# Nanobody design against UPF0102 protein H8709_01705

The target is UPF0102 protein H8709_01705 from Eubacteriales, or possibly one domain of it.

Target sequence: MSRRDTGRLGEDVCGKVLAAAGYQIVARNYHSRYGEIDLIAQKDGVLAFVEVKARREDSIALPREFVDIKKQRKIIKTALSYLSVTGSPLQPRFDVFEVCLDPSTGKVSGTQHIENAFEAGDIDEIF

Starting nanobody (both chains are numbered sequentially, with no antibody scheme): EVQLVESGGGVVQPGGSLRLSCVASRIISKMKVMAWYRQTPGNQRDWLATIYGNGNTFYADSVKGRFTVSRDNAKNTVYLQMNSLRPEDTALYYCRDSLRNYWGQGTLVTVSS

Predicted structure:
Amino acid sequence: MSRRDTGRLGEDVCGKVLAAAGYQIVARNYHSRYGEIDLIAQKDGVLAFVEVKARREDSIALPREFVDIKKQRKIIKTALSYLSVTGSPLQPRFDVFEVCLDPSTGKVSGTQHIENAFEAGDIDEIF
Amino acid sequence: EVQLVESGGGVVQPGGSLRLSCVASRIISKMKVMAWYRQTPGNQRDWLATIYGNGNTFYADSVKGRFTVSRDNAKNTVYLQMNSLRPEDTALYYCRDSLRNYWGQGTLVTVSS
């Protein structure tokens, strides 16, 4: 299974799991000049910007803070682009959705939704 | 840490105007999503208005046309201009950095004759 196919599978699963949990999916694969966000979903006053991470069960487990600082900044800037256009009053939250794959079948063996996986924090940096 | 301090609240007659200020302890131009909320006793905080770093503004229907949010980056301040005030606008008003989820302590507005 290619990395592209794994990414699509993970995003599809994320959408279904979040919808079943009561989220409304408001955007998929949202792009800005700064980067992209895999999934944008809302529930209970929260607007979740979701990064989907897929891994195989036979791989070394990656830290839950796998989204490095550079990627976090790109996600935050892209989220700002979305917010400034749509004007959503909901509270932004940056989530990770982890999808685990069975290496023999390529099918999903587990998922984990990590709410508030990183925060915008104190972004004082100029540019 | 960012500290947000609201001011400008007070007692005003119906039909009157007030201008609330929210001063940030850090450079406000880096706070890309600033919002105003209000709260009456026994109720949740209600969103009123948001101003983004690009200047875009958005308003709740209940205040559209009467309230204006603005910012002055040189003074590290976000404003809420409130016109045509009504008794139902009586509330504790909060400033918020919505992206970082920082809240001020609030300033009280009372609209009464």
């Amino acid at each position: 299974m290619s990395r592209r196919d794994t990414g699509r599978l993970g995003e599809d699963v994320c959408g279904k799991v979040l919808a079943a949990a009561g989220y409304q999916i408001v955007a998929r694969n949202y792009h800005s000049r700064y980067g992209e966000i895999d999934l944008i979903a809302q529930k209970d006053g929260v607007l979740a910007f979701v990064e989907v991470k897929a891994r195989r069960e036979d791989s070394i487990a990656l830290p839950r803070e796998f989204v490095d600082i550079k990627k976090q900044r790109k996600i935050i800037k892209t989220a700002l682009s979305y917010l400034s256009v749509t004007g959503s009053p909901l509270q932004p939250r940056f989530d990770v959705f982890e999808v685990c794959l069975d290496p023999s079948t390529g099918k999903v063996s587990g998922t984990q939704h990590i709410e508030n996986a990183f925060e915008a924090g104190d972004i004082d940096e100029i540019f | 840490e960012v500290q947000l301090v609201e001011s400008g609240g007070g007692v005003v007659q119906p039909g009157g105007s007030l201008r609330l200020s929210c001063v940030a302890s850090r450079i406000i131009s880096k706070m890309k999503v600033m919002a105003w909320y209000r709260q009456t006793p026994g109720n949740q905080r209600d969103w009123l208005a948001t101003i983004y770093g690009n200047g875009n503004t958005f308003y709740a229907d209940s205040v559209k046309g009467r309230f204006t949010v603005s910012r002055d980056n040189a003074k590290n301040t976000v404003y809420l201009q409130m016109n045509s005030l009504r008794p139902e606008d009586t509330a504790l008003y909060y400033c918020r950095d919505s992206l970082r989820n920082y809240w001020g302590q609030g300033t009280l507005v009372t609209v009464s004759s």

All structures and binding outcomes described here were computed rather than measured.

## 1. S98V

Ser98, in the nanobody's CDR3, formed a hydrogen bond through its backbone with target Gln91. With valine in its place, the modelled interface deteriorated, and the starting design remained the parent.

Val98 kept the bond and added contact with target Pro92, but binder Lys30 left target Asp124 and binder Arg96 stopped packing against Gln91. The branched side chain may have nudged its neighbors out of position.

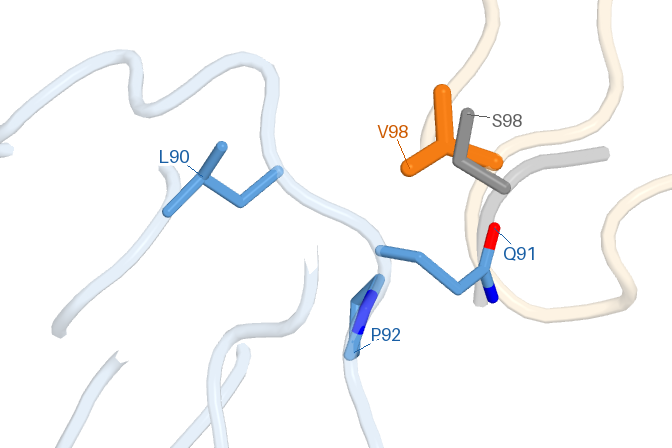
S98V beside target Leu90, Gln91 and Pro92, with the old side chain in gray, the new one in orange and target residues in blue. Each close-up shows one of several predicted models, with close polar atoms joined by dashes; the text goes by what most predictions agree on, which may be fewer bonds.

## 2. N54Y/N56T

Both substitutions lay in CDR2, where Asn54 grazed target Ser84 and Asn56 hydrogen-bonded to that residue's backbone. Predicted affinity decreased sharply, and the pair was dropped.

The variant could not be placed reliably on the target. Threonine may have been too short to preserve the bond, or tyrosine too bulky for the loop; the two effects could not be separated.

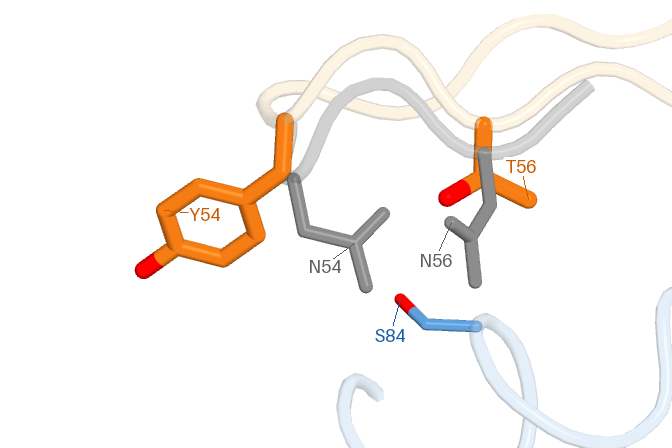
N54Y/N56T near target Ser84.

## 3. Y52E/F58Q

This variant replaced two CDR2 aromatics. Tyr52 lay against Leu83 and Ser84 of a target helix and hydrogen-bonded to the Leu83 backbone, while Phe58 covered target Ser84, Thr86 and Gly87. The modelled interface improved, making this variant the parent.

The nanobody settled into a shifted pose. Glu52 touched and hydrogen-bonded to target Ser84, which Gln58 only brushed. Binder Val33 reached target Leu80, and framework Tyr37 bonded to the backbone of target Gly87 and Ser88. Three interactions disappeared: binder Trp47 with target Pro89, and the bonds from binder Asn56 to Ser84 and binder Arg96 to Gln91. A carboxylate is a good partner for a serine hydroxyl, but this variant alone could not show which substitution helped.

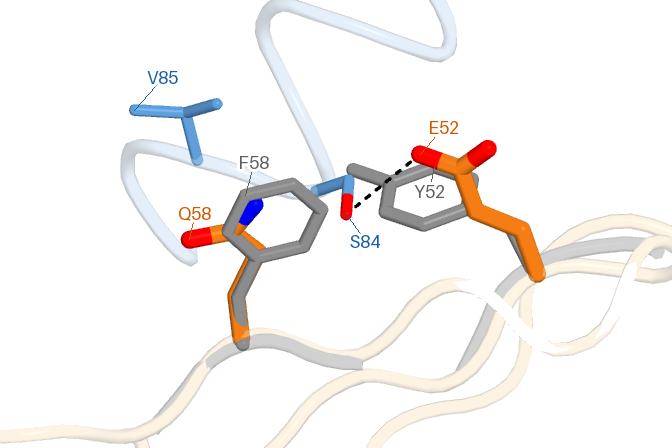
Y52E/F58Q near target Ser84 and Val85, with the old binder laid onto the new pose.

## 4. V33M

In the shifted pose, CDR1 Val33 rested against target Leu80 and Ser84. Methionine here caused a large decrease in predicted affinity and was not kept.

Met33 still touched Leu80, but it lost Ser84, as did binder Thr50 and Glu52, the latter giving up its hydrogen bond. The longer side chain probably held CDR2 away from the helix.

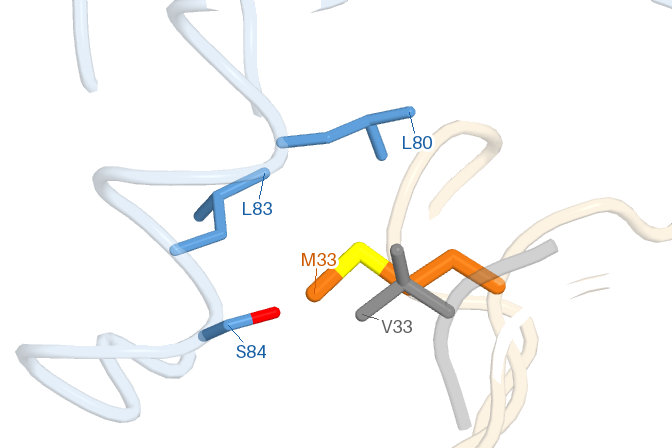
V33M facing target Leu80, Leu83 and Ser84.

## 5. R96I

CDR3 Arg96 now hydrogen-bonded to the backbone of target loop residues Ser88, Pro89 and Leu90, and leaned on the Pro89 ring. The modelled interface deteriorated severely with isoleucine, so arginine stayed.

No dependable binding pose emerged. A guanidinium group can donate hydrogen bonds to several backbone carbonyls at once, whereas an isoleucine side chain donates none, so the variant likely lost an anchor.

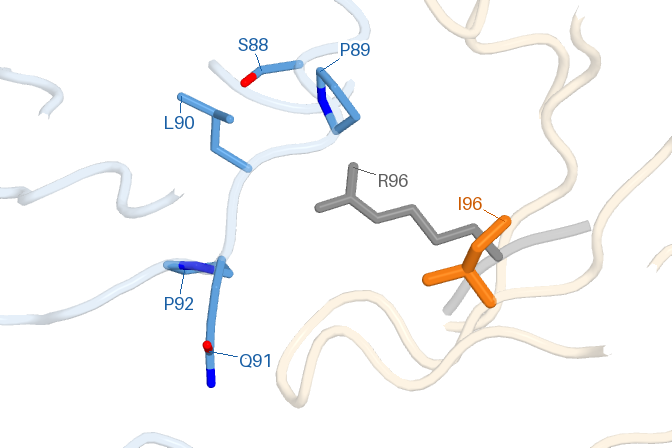
R96I beside the target stretch from Ser88 to Pro92.

## 6. N101E

Asn101 in CDR3 hydrogen-bonded to target Gln91 and nestled against both it and Pro92. Substituting glutamate decreased predicted affinity greatly, leaving the parent unchanged.

The model found no convincing placement for this variant. Glutamate is longer than asparagine, is charged and lacks the amide's hydrogen-bond donor, any of which could have spoiled the pairing with Gln91.

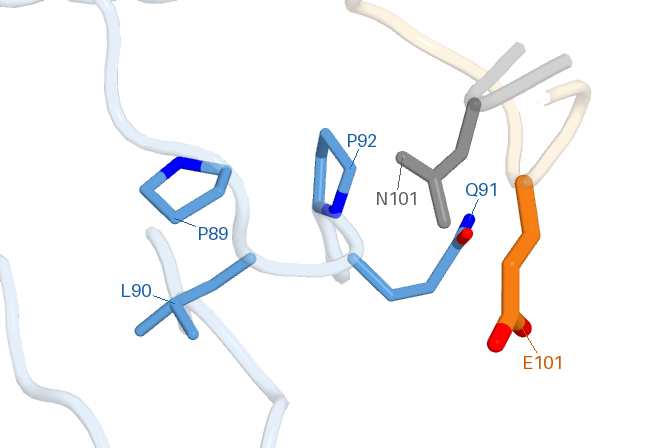
N101E near target Pro89, Leu90, Gln91 and Pro92.

## 7. Q58F

This substitution restored the original CDR2 phenylalanine in place of Gln58, which made only glancing contact with target Ser84. Predicted affinity increased, and the variant became the parent.

Phe58 lay across target Ser84 and Val85, and framework Trp47 gained contact with target Thr86. The ring probably covered this end of the helix better than a flexible amide. The new parent differed from the start only by Y52E, which identified that substitution as the useful half of variant 3.

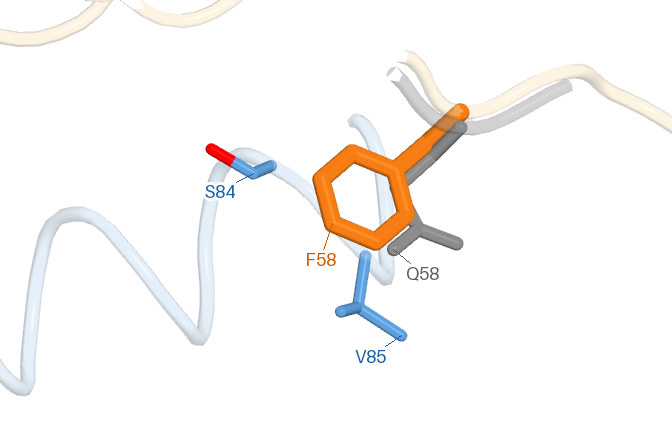
Q58F beside target Ser84 and Val85.

## 8. V33M

Methionine was tried at CDR1 position 33 with Phe58 restored, in a parent whose Val33 touched target Leu80. The modelled interface deteriorated markedly, and valine was retained.

Met33 itself reached more of the helix, touching target Leu80, Leu83 and Ser84. However, binder Thr50 lost both its packing and its hydrogen bond with Ser84, and binder Trp47 left target Thr86. One side chain's extra contacts apparently came at the expense of the surrounding fit.

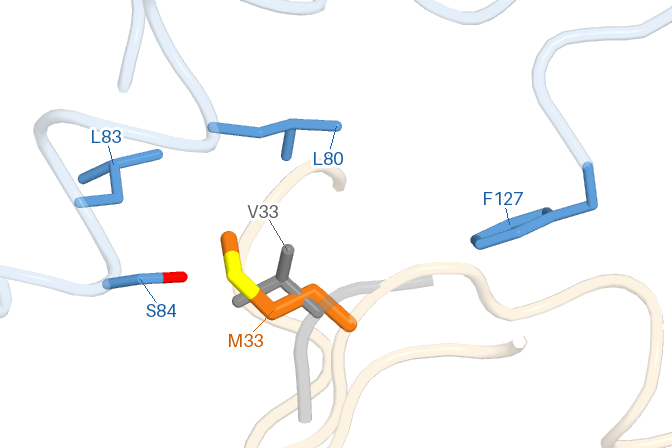
V33M among target Leu80, Leu83, Ser84 and Phe127.

## 9. R100M

CDR3 Arg100 had only marginal contact with target Gly121 in the parent. Changing it to methionine increased predicted affinity, and the substitution was carried forward.

Met100 made no persistent contact with the target, so the contacts did not explain the gain. An indirect effect of removing the charge or altering the loop's conformation was possible.

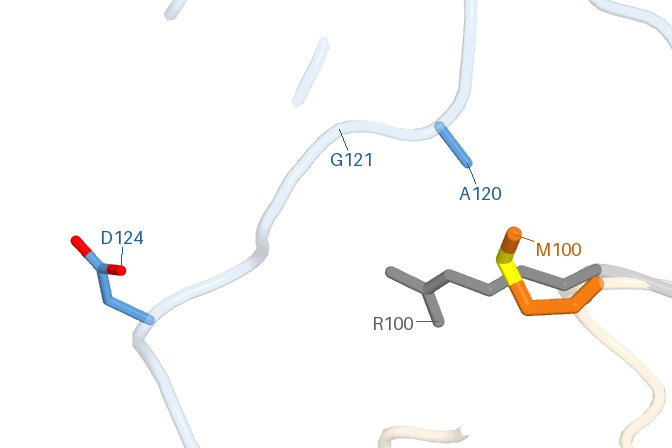
R100M near target Ala120, Gly121 and Asp124.

## 10. V33M

In the parent carrying Met100, CDR1 Val33 sat against target Leu80 and Phe127. Replacing it with methionine produced a steep decrease in predicted affinity, and the parent stood.

This time the complex could not be modelled with confidence. Similar outcomes in three backgrounds suggested that the site had too little room for a long side chain, even a hydrophobic one.

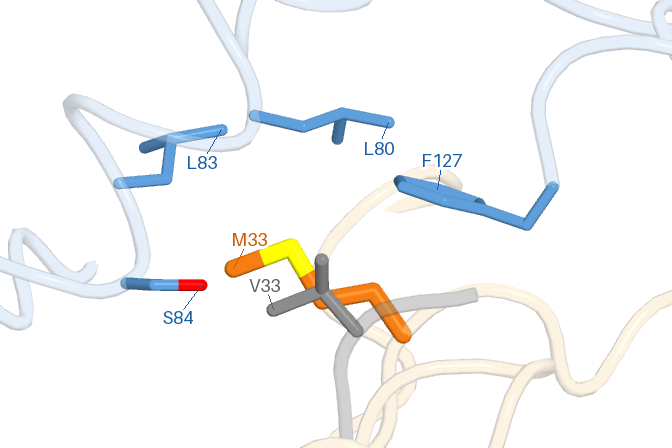
V33M with target Leu80, Leu83, Ser84 and Phe127.

## 11. N101T

Threonine replaced CDR3 Asn101, which touched and hydrogen-bonded to target Gln91. The result was a major deterioration of the modelled interface, so asparagine was kept.

Thr101 still touched Gln91 but no longer bonded to it. Binder Arg96 lost its bonds to target Ser88 and Leu90, and binder Tyr37 lost its packing against target Gly87, although binder Leu99 gained target Pro92. Together with N101E, this suggested that asparagine's particular length and amide group helped keep CDR3 aligned with the target.

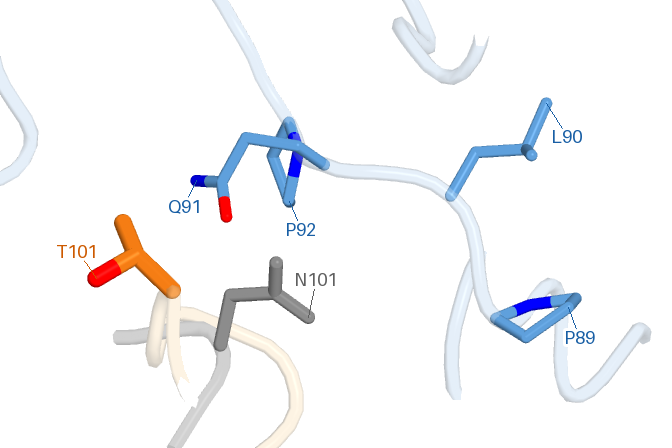
N101T beside target Pro89, Leu90, Gln91 and Pro92.

## 12. S98W

CDR3 Ser98, which now only skimmed target Leu83 and Pro92, was changed to tryptophan. Predicted affinity decreased substantially, and the variant was set aside.

It gave no trustworthy pose. Serine's sparse contacts evidently did not signal a large cavity, and, as with valine earlier, added bulk probably disturbed the fit.

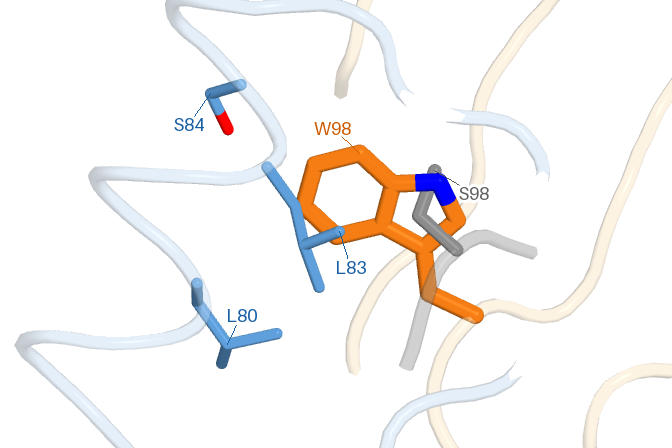
S98W near target Leu80, Leu83 and Ser84.

## 13. V33A/S98R

This variant shortened CDR1 Val33, which contacted target Leu80 and Phe127, and lengthened CDR3 Ser98, which lay lightly against target Leu83 and Pro92. The modelled interface deteriorated heavily, and neither substitution was adopted.

The nanobody's position was left uncertain. Alanine may have given up hydrophobic contact, and arginine may have crowded position 98, but neither was tested alone.

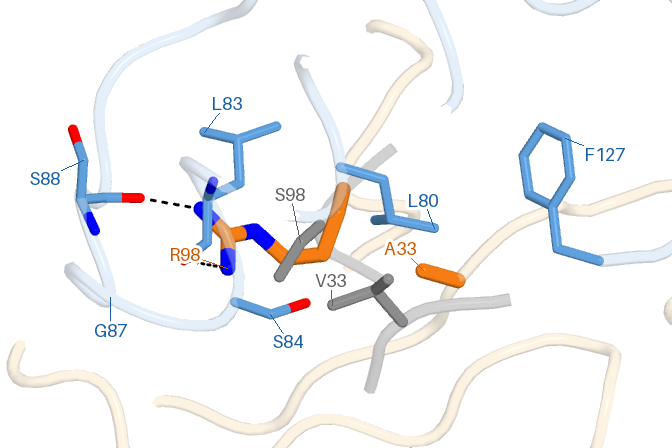
V33A/S98R with target Leu80, Leu83, Ser84, Gly87, Ser88 and Phe127.

## 14. R96K

Lysine preserved the positive charge of CDR3 Arg96, which bonded to the backbone of target Ser88, Pro89 and Leu90 and rested on Pro89. A large decrease in predicted affinity followed, and Arg96 remained.

Lys96 made none of those bonds and scarcely reached Pro89, while binder Asn101 lost its bond to target Gln91. Charge alone therefore seemed insufficient: the loop appeared to need arginine's reach and its broad array of donors. Positions 96 and 101 also looked interdependent, since changing either could break the other's bonds.

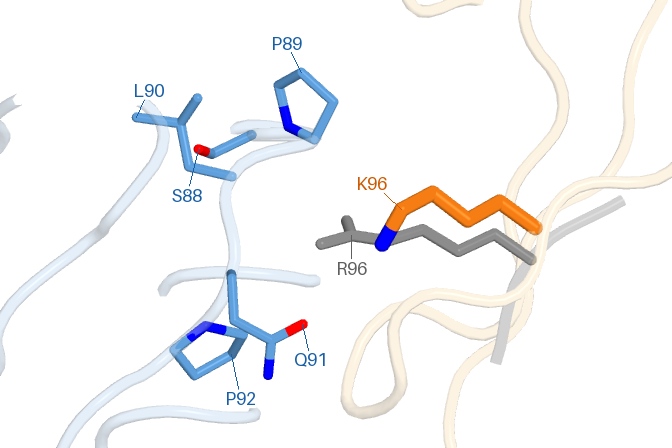
R96K beside target residues Ser88 through Pro92.

## 15. K32Y

CDR1 Lys32 hydrogen-bonded to the backbone of Ile123 and Glu125 near the target's C-terminus, and also lay against Ile123. With tyrosine, the modelled interface improved, and this variant took over as parent.

Tyr32 exchanged those interactions for packing against target Leu80 and Phe127. Burying an aromatic ring on this hydrophobic patch was probably worth more than hydrogen bonds from a flexible lysine, which compete with water.

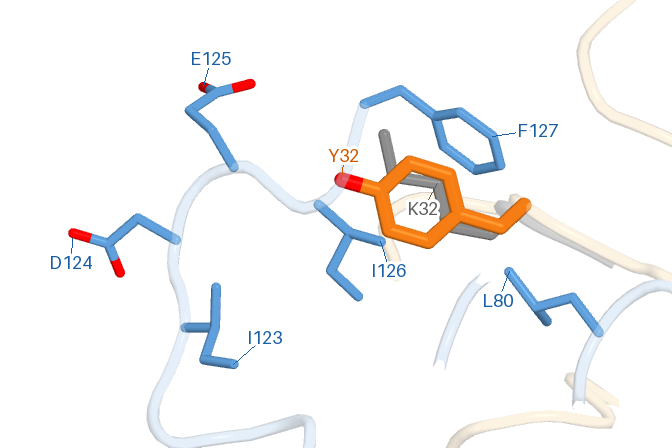
K32Y with target Leu80 and the stretch from Ile123 to Phe127.

## 16. N54Y/L99W

CDR2 Asn54 was just within reach of target Arg33, while CDR3 Leu99 sat among target Ile76, Leu80, Phe94 and Ala120. Making both aromatic decreased predicted affinity by a wide margin, and the parent was retained.

Tyr54 found no lasting partner on the target. Trp99 kept Ile76, Leu80 and Ala120 and added target Ile123, but lost Phe94. Binder Tyr32 also left Leu80, although binder Trp47 gained target Thr86. The indole may have been too large to sit as deeply as leucine, but N54Y, common to both this variant and variant 2, could also have contributed.

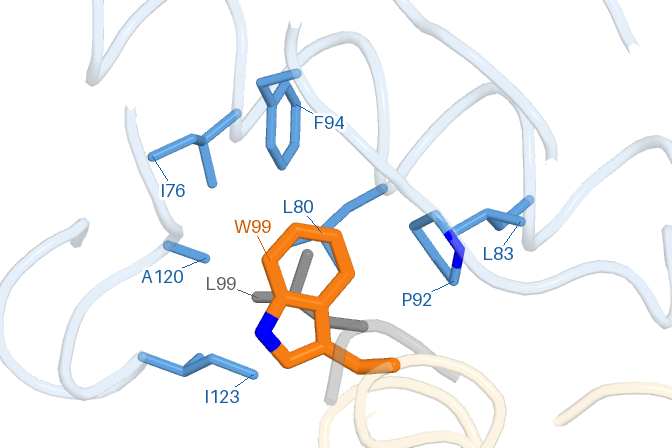
L99W among target Ile76, Leu80, Leu83, Pro92, Phe94, Ala120 and Ile123.

## The resulting design

The best design was variant 15, which carried K32Y/Y52E/R100M. Its interface was modelled with confidence, and its predicted affinity was far higher than that of the starting nanobody.

Final sequence: EVQLVESGGGVVQPGGSLRLSCVASRIISKMYVMAWYRQTPGNQRDWLATIEGNGNTFYADSVKGRFTVSRDNAKNTVYLQMNSLRPEDTALYYCRDSLMNYWGQGTLVTVSS

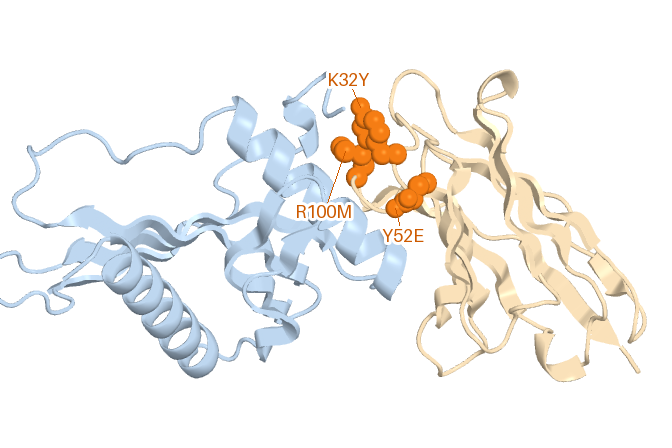
The final complex, with the target in pale blue, the binder in pale orange and the side chains that differ from the start as orange spheres.

## What the predictions favor on this target

The predictions favor well-fitted hydrophobic side chains around target Leu80: tyrosine at binder position 32 and valine at 33, with the tyrosine also reaching target Phe127. Binder Leu99 occupies the neighboring patch of Ile76, Phe94 and Ala120. At target Ser84, they favor hydrogen bonds from binder Thr50 and Glu52, with Phe58 covering Ser84 and Val85.

The target stretch from Gly87 to Gln91 calls for precisely placed polar groups. Binder Tyr37 and Arg96 bond to its backbone, and Asn101 pairs with Gln91. Neither Arg96 nor Asn101 tolerated the replacements tried, even conservative ones. Binder position 98 appears best kept small, and methionine is preferred to arginine at 100 for reasons the contacts leave open.

The predictions argue against methionine at binder position 33, added bulk at 98, and any substitution that gains local contacts while loosening the hold on target Ser84 or the adjoining loop. Binder substitutions V33A, N54Y, N56T, S98R and L99W appeared only in unfavorable pairs, so their individual effects remain unresolved.